# Shaping an antibody interface against a bacterial zinc-binding protein

The target was a zinc-binding protein from bacteria, possibly a single domain of it.

Target sequence: MMSCGCSSEKKATLIYACSGAANTGAAADQTARLLARQRFGAMTCLAALGADLSGFIESAKSTDENLILDGCPVACGKKIFDKLGIKNYKQVLMTELGMQKGATPVNEELIQELAKKIKEA

Starting antibody Fv: VH: QVQLVQSGAEVKKPGASVKVSCKASGYTIEKYMMNWMRQAPGQGLEWMGWILTGLKRKTYADKFQGRVTFTLDTSISTAYMELSRLRSDDTAVYYCARFDGKGITTALVYWGQGTLVTVSS VL: DVVMTQSPLSLPVTLGQPASISCRSSQSVYEIDGQSLLHWYLQKPGQSPQLLIYLASNRFSGVPDRFSGSGSGTDFTLKISRVEAEDVGVYYCMQVDNGIMTFGQGTKLEIK

This is the structural model for those sequences.
């Protein structure tokens, strides 16, 4: 997280991706990585929050925004945040961006389009 | 209620093209894959491909690559399948169909009524 | 390329008797969360196909409980415990692999 009392122009965003086995989980992971390479935010570990690791929890609480990329309405990432009582998040479902779980092939062009849709939201 | 209503029957000569329309209601057409199938008289169902305009993706089955084009007009919620350089063995009923969109969404739940295309000299 | 093979292709059945339709895949059908991407459809005479069973074993809404599906890997079965007149038509299995759909040849069920 980048924080400076003299700078208010950049939002510090942490990015979390679901670890599901379906195409939508693969897309969430790959899109999170692309967004991080594009400096839209910094990708961090969702599993660490699930394991109650205090350093990761404190980072999630102190950042300006947590961006949760869940694959589908099972919504593992959102459920972890809700269970921890962390409310400063925005959830994006790959299926709400138009992916069909089990059907939509994952490739580089898809990941570019998903990242674009997320940045424009 | 999701509904898919297709254009009427067509008679074409070999070498011509046909464009079948599929008008969708009850949902946002560009958010879901629109699948196209055909069924020759007395034969089984054959998948032709799909279009997903919201993610700028489409796939054509290998057999139809180079002869089929899928397009979508979001302003009138209508998908199109155009098949060029028609042959007599392209005589078939053509269907549009959509997945359910819930959970693992690879089952075709919503089907158009079918469009008979007859190719004869 | 995946090939889906149905057996039998023609199935005459006496009303009230059970029916069974086999669907075999040339390769293991893809699974997500323990569920095979394998579906069954019925096309009644003169109609569009309609979904019966999804993910190998789940009945679609409104489908009578006399229909059941089972199987995994390469071998799948659709069963009708007691055939009724309204069950006449052609039954298709269909698999999905990375956005590619493949139908079986169809099994025509008729009342004898």
């Amino acid at each position: 997280m980048m924080s400076c009392g003299c700078s208010s122009e950049k939002k510090a965003t942490l990015i979390y991706a679901c670890s599901g086995a379906a195409n939508t989980g693969a897309a969430a992971d790959q899109t999170a990585r692309l967004l991080a390479r594009q400096r839209f935010g910094a990708m961090t570990c969702l599993a660490a929050l699930g394991a109650d690791l205090s350093g990761f929890i404190e980072s999630a609480k102190s950042t300006d925004e947590n961006l949760i990329l869940d694959g589908c309405p099972v919504a593992c990432g959102k459920k972890i945040f809700d269970k921890l009582g962390i409310k400063n998040y925005k959830q994006v479902l790959m299926t709400e961006l138009g992916m069909q779980k089990g059907a939509t092939p994952v490739n580089e062009e898809l990941i570019q389009e998903l990242a674009k849709k997320i940045k424009e939201a | 209620q999701v509904q898919l209503v297709q254009s009427g029957a067509e008679v074409k000569k070999p070498g011509a093209s046909v464009k079948v329309s599929c008008k969708a209601s009850g949902y946002t057409i560009e958010k879901y894959m629109m699948n196209w199938m055909r069924q020759a008289p007395g034969q089984g169902l054959e998948w032709m491909g799909w279009i997903l305009t919201g993610l700028k993706r489409k796939t054509y089955a290998d057999k139809f690559q180079g002869r089929v084009t899928f397009t979508l007009d979001t302003s009138i919620s209508t998908a199109y399948m155009e098949l060029s350089r028609l042959r007599s063995d392209d005589t078939a009923v053509y269907y549009c169909a959509r997945f359910d969109g819930k959970g693992i969404t690879t089952a075709l739940v919503y089907w158009g009524q079918g469009t008979l295309v007859t190719v004869s000299s | 390329d995946v090939v889906m093979t149905q057996s039998p292709l023609s199935l005459p059945v006496t009303l009230g008797q059970p029916a069974s339709i086999s669907c075999r895949s040339s390769q293991s059908v893809y699974e997500i969360d323990g569920q095979s991407l394998l579906h069954w459809y019925l096309q009644k005479p003169g109609q569009s196909p309609q979904l019966l069973i999804y993910l190998a074993s789940n009945r679609f809404s409104g489908v009578p409980d006399r229909f059941s599906g089972s199987g995994s890997g390469t071998d799948f079965t659709l069963k009708i415990s007691r055939v009724e007149a309204e069950d006449v038509g052609v039954y298709y299995c269909m698999q999905v692999d990375n956005g590619i759909m493949t139908f079986g040849q169809g099994t025509k069920l008729e009342i004898k």

The site centred on a target loop running from G98 to P105, beside a helix carrying L110, E113, L114 and K117. Antibody residues are marked VH or VL, and unmarked residues belong to the target. Numbering is sequential along each chain and follows no antibody scheme.

In the starting design, CDR-H2 met the helix and both ends of the loop, while VH M33, CDR-H3, CDR-L1 and CDR-L3 gathered around the loop's middle. Each new design was made from, and compared with, the best one so far, called the parent. All structures and outcomes here were computed predictions, and none was measured in a laboratory.

## 1. VH F99L + VH I104F

VH F99L + VH I104F produced a large predicted loss. In the parent, VH F99 rested against Q100 and A103, whereas VH I104 only grazed K101. The mutant could not be placed reliably on the target. Leucine may have been a poor substitute for the broad aromatic face, but either CDR-H3 mutation could have been responsible.

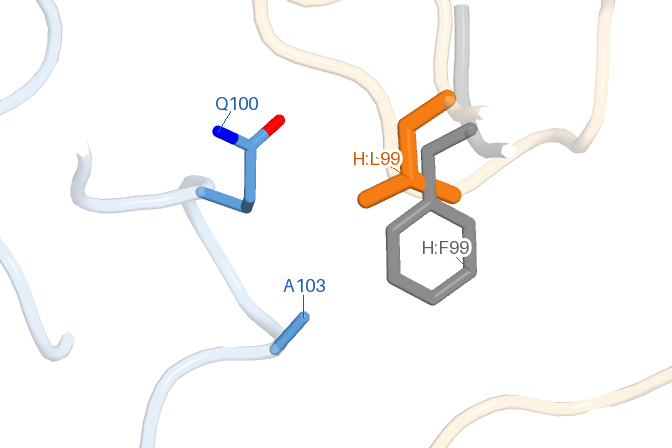
VH F99L is shown with the old side chain in gray, the new one in orange, and target Q100 and A103 in blue. The close-ups each come from a single predicted structure, whose polar contacts are dashed; the text goes by what most predictions agree on, which may be fewer bonds.

## 2. VH L55Y + VL V96L

With VH L55Y + VL V96L, computed binding stayed about level. In CDR-H2, the tyrosine kept the leucine's contacts with L110, L114 and K117, gave up G98 and M99, reached E113 and hydrogen-bonded to the L97 backbone. VL L96 settled against G102, which the valine had only brushed, and CDR-L3 added backbone hydrogen bonds there. The rearrangement brought no net benefit, so the parent stayed.

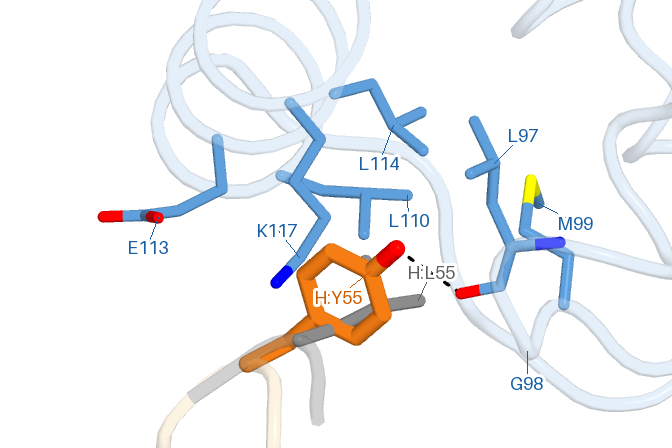
VH L55Y is shown among target L97, G98, M99, L110, E113, L114 and K117.

## 3. VH M33L + VH T105E

The modelled interaction became much weaker with VH M33L + VH T105E. VH M33, in CDR-H1, had lain against Q100 and A103, with VH T105 at the fringe of Q100 and K101. No dependable complex emerged. Branched leucine may have fitted less well than flexible methionine, or the glutamate may have disturbed CDR-H3.

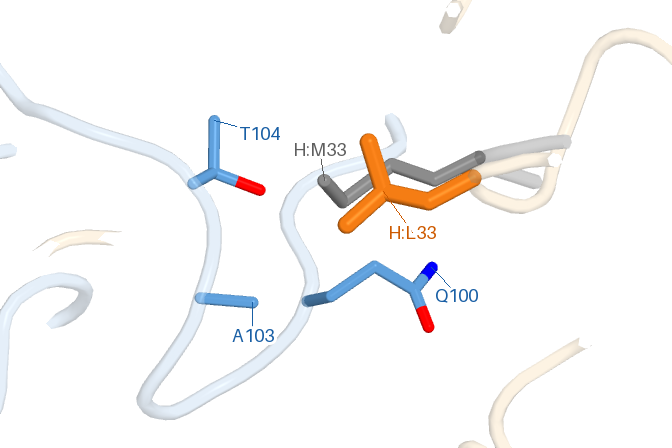
VH M33L appears beside target Q100, A103 and T104.

## 4. VH L55Y + VL D33S

Computed binding fell sharply with VH L55Y + VL D33S, and the binding geometry became uncertain. In the parent, VH L55 lay on the helix and VL D33, in CDR-L1, formed a salt bridge with K101. Because the tyrosine had been tolerated in design 2, the likelier cause was the serine, which has no charge to pair with lysine.

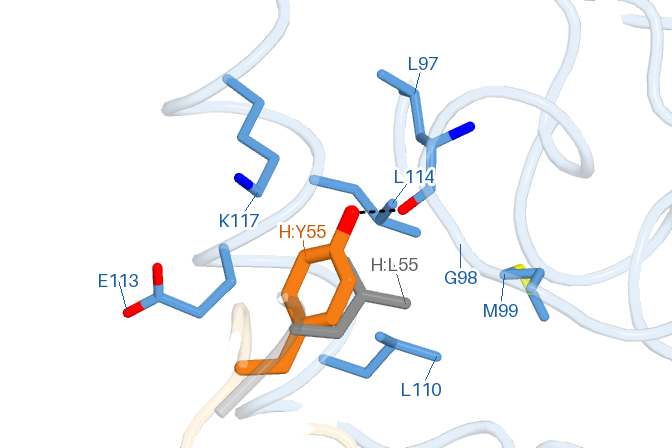
VH L55Y is drawn with target L97, G98, M99 and helix residues including L110 and L114.

## 5. VH L52H + VL G99V

VH L52H + VL G99V was expected to hurt badly, and gave no trustworthy placement. VH L52 had sat loosely by G98 and T104, while VL G99, in CDR-L3, had hydrogen-bonded to A103, backbone to backbone. Such a close approach may have left no room for valine, although the polar histidine could also have contributed.

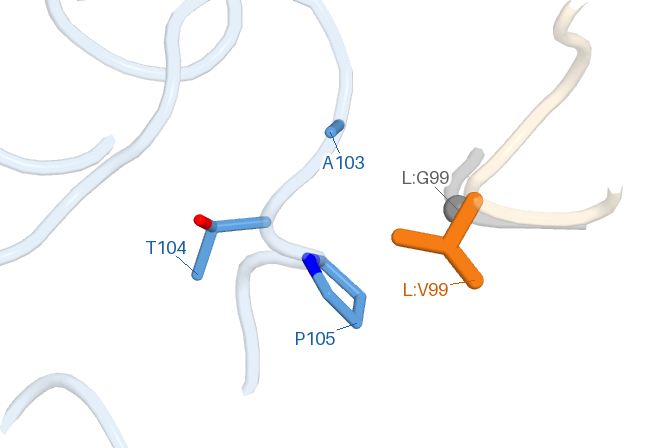
VL G99V is shown near target A103, T104 and P105.

## 6. VH K31T + VH M33Q

A large predicted loss followed VH K31T + VH M33Q. VH K31 had made only glancing contact with G98 and Q100, whereas VH M33 had pressed on Q100 and A103. Glutamine has about methionine's reach, but its polar amide may have suited that packing poorly. Without a reliable structure or separate mutants, this remained an inference.

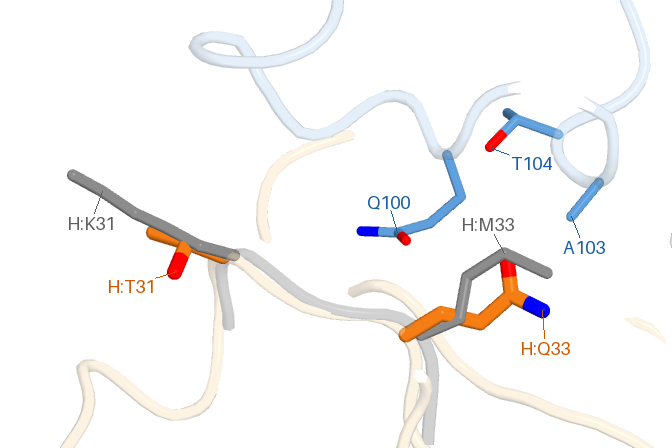
VH M33Q and VH K31T appear with target Q100, A103 and T104.

## 7. VH L52Y + VH T105D

VH L52Y + VH T105D sent computed binding far down. Both original residues were peripheral, VH L52 near G98 and T104, and VH T105 near Q100 and K101. Those light contacts did not explain the loss, and the mutant had no settled position. Placing an acid near K101 was evidently no guarantee of a predicted gain.

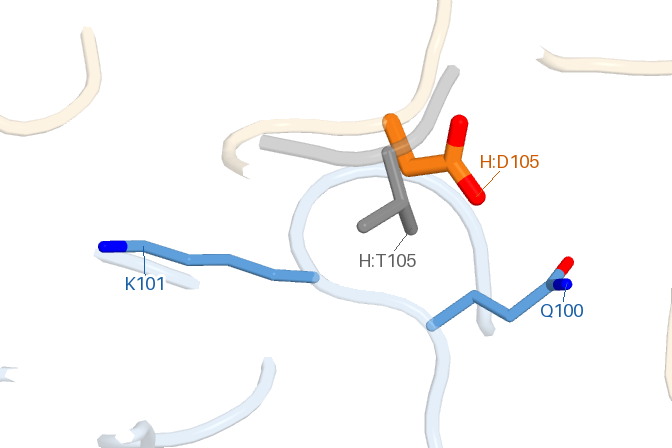
VH T105D is drawn beside target Q100 and K101.

## 8. VH M33I + VH L55I

For VH M33I + VH L55I, the modelled interaction was far weaker, with no convincing arrangement of the complex. VH M33 had supported Q100 and A103, and VH L55 had bridged G98 and M99 to the helix. Both mutations preserved hydrophobicity, which suggested a problem of shape at one or both positions: isoleucine branches right next to the backbone.

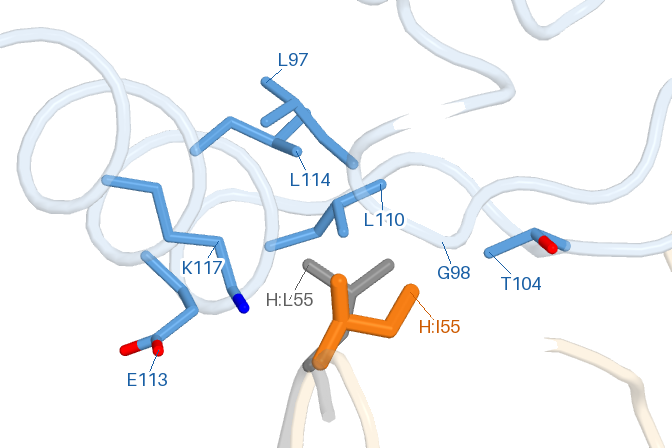
VH L55I is shown among target L97, G98, T104, L110, E113, L114 and K117.

## 9. VH I104E + VL N98D

VH I104E + VL N98D made little predicted difference and was not kept. VH E104 leaned on P73, where the isoleucine had skimmed K101, and VL D98 lay against P105 just as the asparagine had. Neither new acid formed a salt bridge, which may be why the added charge achieved little.

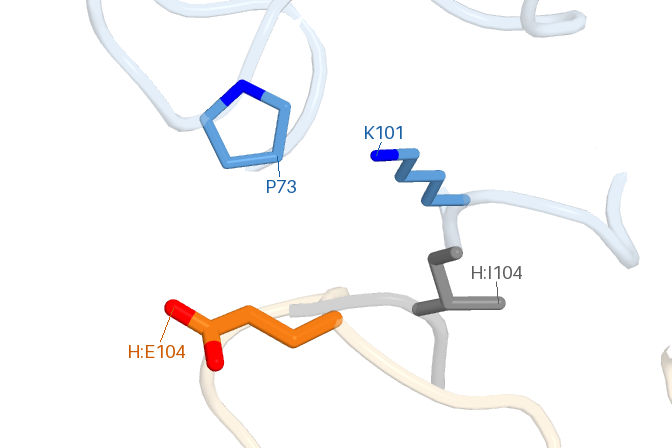
VH I104E appears with target P73 and K101.

## 10. VH I104Y + VL I32D

Computed binding was essentially unchanged by VH I104Y + VL I32D. VL D32 traded the isoleucine's contact with A22 for packing and a salt bridge with K101. VH Y104 found no lasting partner, losing even the faint touch on K101. The mutations may have offset each other, or both may have mattered little. The starting design remained the parent.

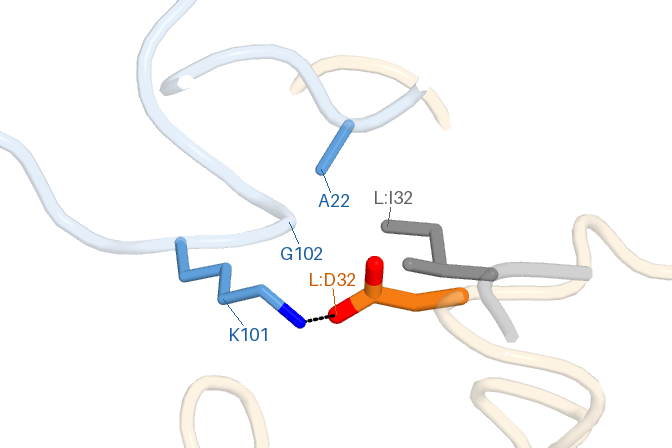
VL I32D is shown near target A22, K101 and G102.

## 11. VL V96I + VL G99S

VL V96I + VL G99S brought a clear predicted loss, and the mutant's position was unresolved. VL V96 had lain just within reach of G102, and VL G99 had bonded to the A103 backbone. Together with design 5, this suggested that CDR-L3 needed glycine's small size or backbone freedom, though neither design changed the glycine alone.

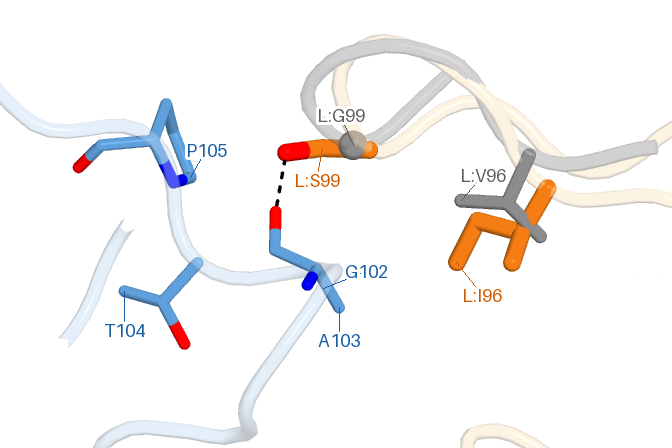
VL G99S and VL V96I are drawn along target G102, A103, T104 and P105.

## 12. VH G54Y + VL I32D

Computed binding went up with VH G54Y + VL I32D. VH G54 had offered K117 a backbone hydrogen bond; the tyrosine instead lay against L97 and K117, whose aliphatic portions suit an aromatic ring. VL D32 again paired with K101. Nearby, VH R57 gained contact with L110 and VH L55 left K117.

Comparison with design 10 pointed toward VH Y54, but that design also carried VH I104Y, which could have masked a benefit from the aspartate. Both mutations passed into the new parent.

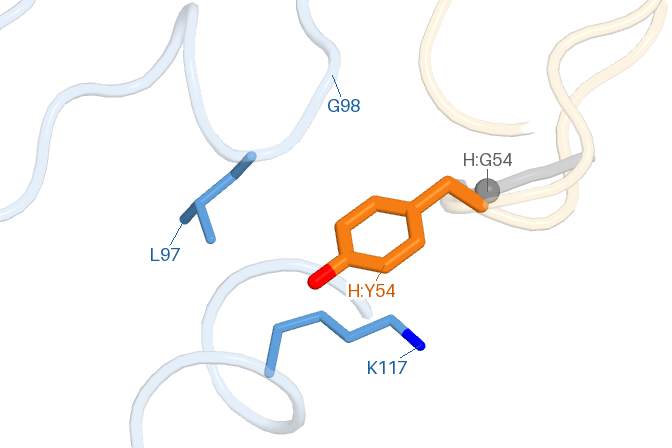
VH G54Y appears beside target L97, G98 and K117.

## 13. VH R57Q + VH T106N

VH R57Q + VH T106N strengthened the modelled interaction, and both were carried forward. VH R57 had rested on E109 and L110; the glutamine kept L110 and hydrogen-bonded to N107. VH T106 had covered G102 and A103; the asparagine kept G102 and hydrogen-bonded to the K101 backbone. Either amide may have helped by adding a directional bond to simple packing.

Elsewhere, VH K56 formed a salt bridge with E113 and VL V96 reached A103, while VH M33 shifted from Q100 and A103 to T104.

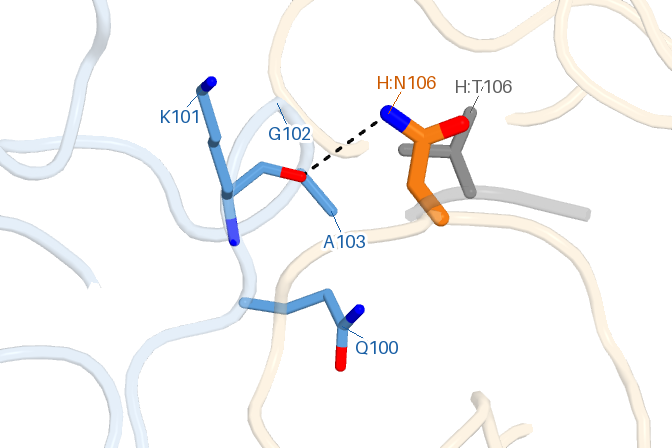
VH T106N is shown along target Q100, K101, G102 and A103.

## 14. VH I104L + VH N106L

The predicted loss from VH I104L + VH N106L was large, leaving no credible complex to inspect. In this parent, VH I104 touched P73, and VH N106 lay on G102 while bonding to the K101 backbone. A leucine side chain could not make that bond and may have crowded the loop, but its effect was not separated from that of VH I104L.

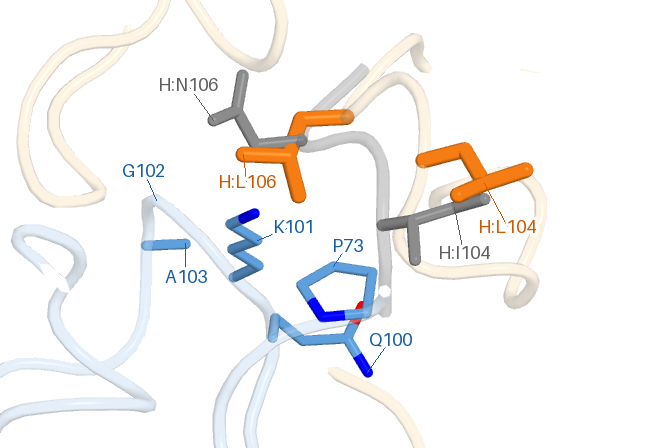
VH N106L and VH I104L appear with target P73 and Q100 through A103.

## 15. VH Y54G + VH N106P

The modelled interaction held steady with VH Y54G + VH N106P, and the parent was retained. The glycine exchanged ring packing on L97 and K117 for its earlier backbone bond to K117. The proline lost the bond to K101 but fitted against Q100 and G102. Compensation may also have come from VH L55 returning to K117, the VH G103 backbone bonding to Q100, and a renewed salt bridge from VL D32 to K101.

Neither the tyrosine nor the asparagine was therefore indispensable, and a missing hydrogen bond alone was unlikely to explain design 14.

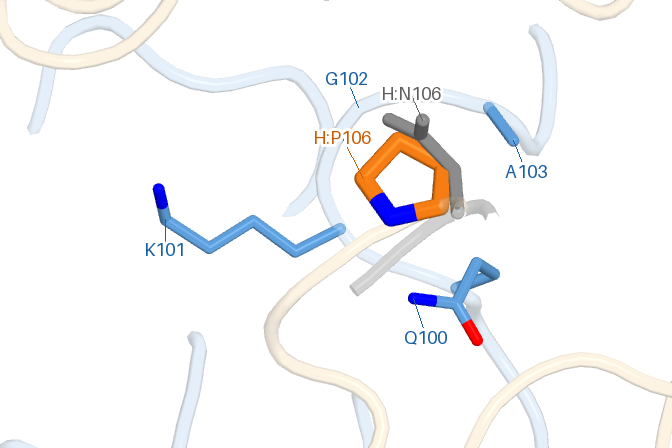
VH N106P is drawn beside target Q100, K101, G102 and A103.

## 16. VH L52Y + VL D33Q

Computed binding dropped steeply with VH L52Y + VL D33Q, and no binding mode could be trusted. The glutamine removed the charge that VL D33 had paired with K101, and the tyrosine added bulk where VH L52 had skirted G98 and T104. Both positions had featured in earlier large losses, so either mutation was a plausible cause.

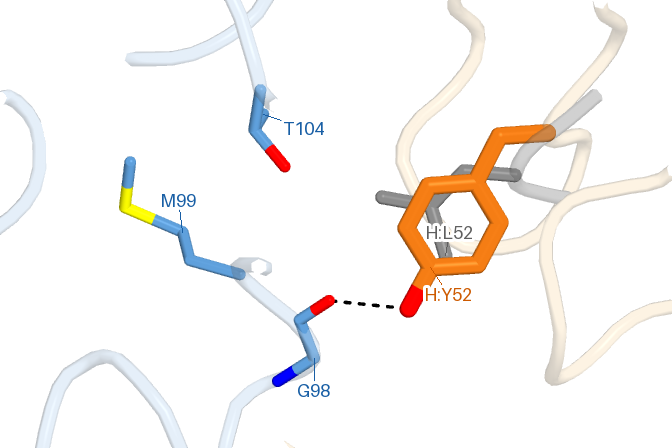
VH L52Y is shown near target G98, M99 and T104.

## 17. VH T53E + VL S36E

VH T53E + VL S36E gave a predicted gain, and both were kept. Neither position made sustained contact with the target before or after, so direct contacts did not explain the result. Elsewhere, VH M33 regained A103, VH L52 closed on G98, and the VH G101 backbone bonded to Q100. VH K31 lost a hydrogen bond to the E96 backbone, and VH K56 lost both its salt bridge with E113 and its proximity to the like-charged K116. The glutamates may have acted through loop positioning or longer-range electrostatics.

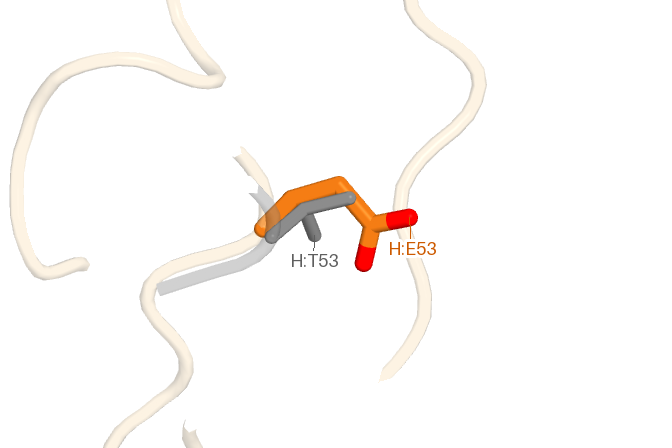
VH T53E is shown with no target residue close enough to be drawn.

## The resulting design and what the target favored

Design 17 was the best overall, with a confidently modelled interface and a large predicted gain over the start. It carried VH T53E + VH G54Y + VH R57Q + VH T106N + VL I32D + VL S36E.

Final sequence: VH: QVQLVQSGAEVKKPGASVKVSCKASGYTIEKYMMNWMRQAPGQGLEWMGWILEYLKQKTYADKFQGRVTFTLDTSISTAYMELSRLRSDDTAVYYCARFDGKGITNALVYWGQGTLVTVSS VL: DVVMTQSPLSLPVTLGQPASISCRSSQSVYEDDGQELLHWYLQKPGQSPQLLIYLASNRFSGVPDRFSGSGSGTDFTLKISRVEAEDVGVYYCMQVDNGIMTFGQGTKLEIK

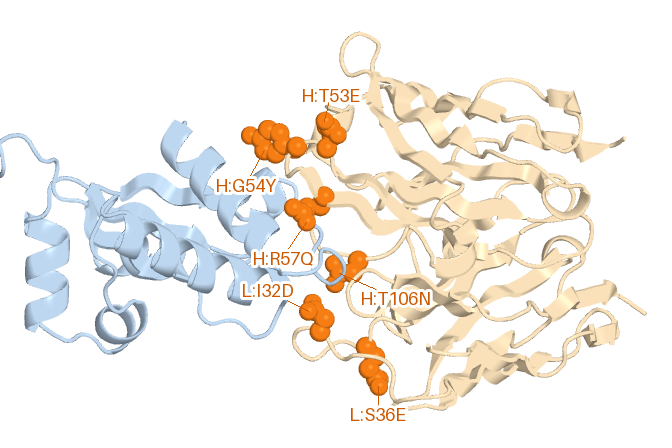
The final complex is shown with the target in pale blue, the antibody in pale orange, and side chains that differ from the start as orange spheres.

The predictions favored a close fit around the target loop. VH M33, VH W50 and VH F99 supplied nonpolar surfaces for Q100 and A103 through P105, VH L52 met G98, and VL G99 let the backbones pair at A103. Aspartates at VL 32 and 33 answered the charge of K101. At VH 106, compact side chains were accommodated, whether threonine, asparagine or proline.

Along the helix, the favored design used VH L55 to cover L110 and L114, with the amide of VH Q57 reaching neighboring N107. Either tyrosine or glycine could serve at VH 54, beside K117. Glutamates at VH 53 and VL 36, outside direct contact, were favored as a pair.

The predictions argued against replacing VH M33 or VH F99, even with other hydrophobic residues, and against an aromatic ring at VH 52, an acid at VH 105, a neutral residue at VL 33 or a side chain at VL 99. Because every design changed two positions, each of these cautions rested on combined effects.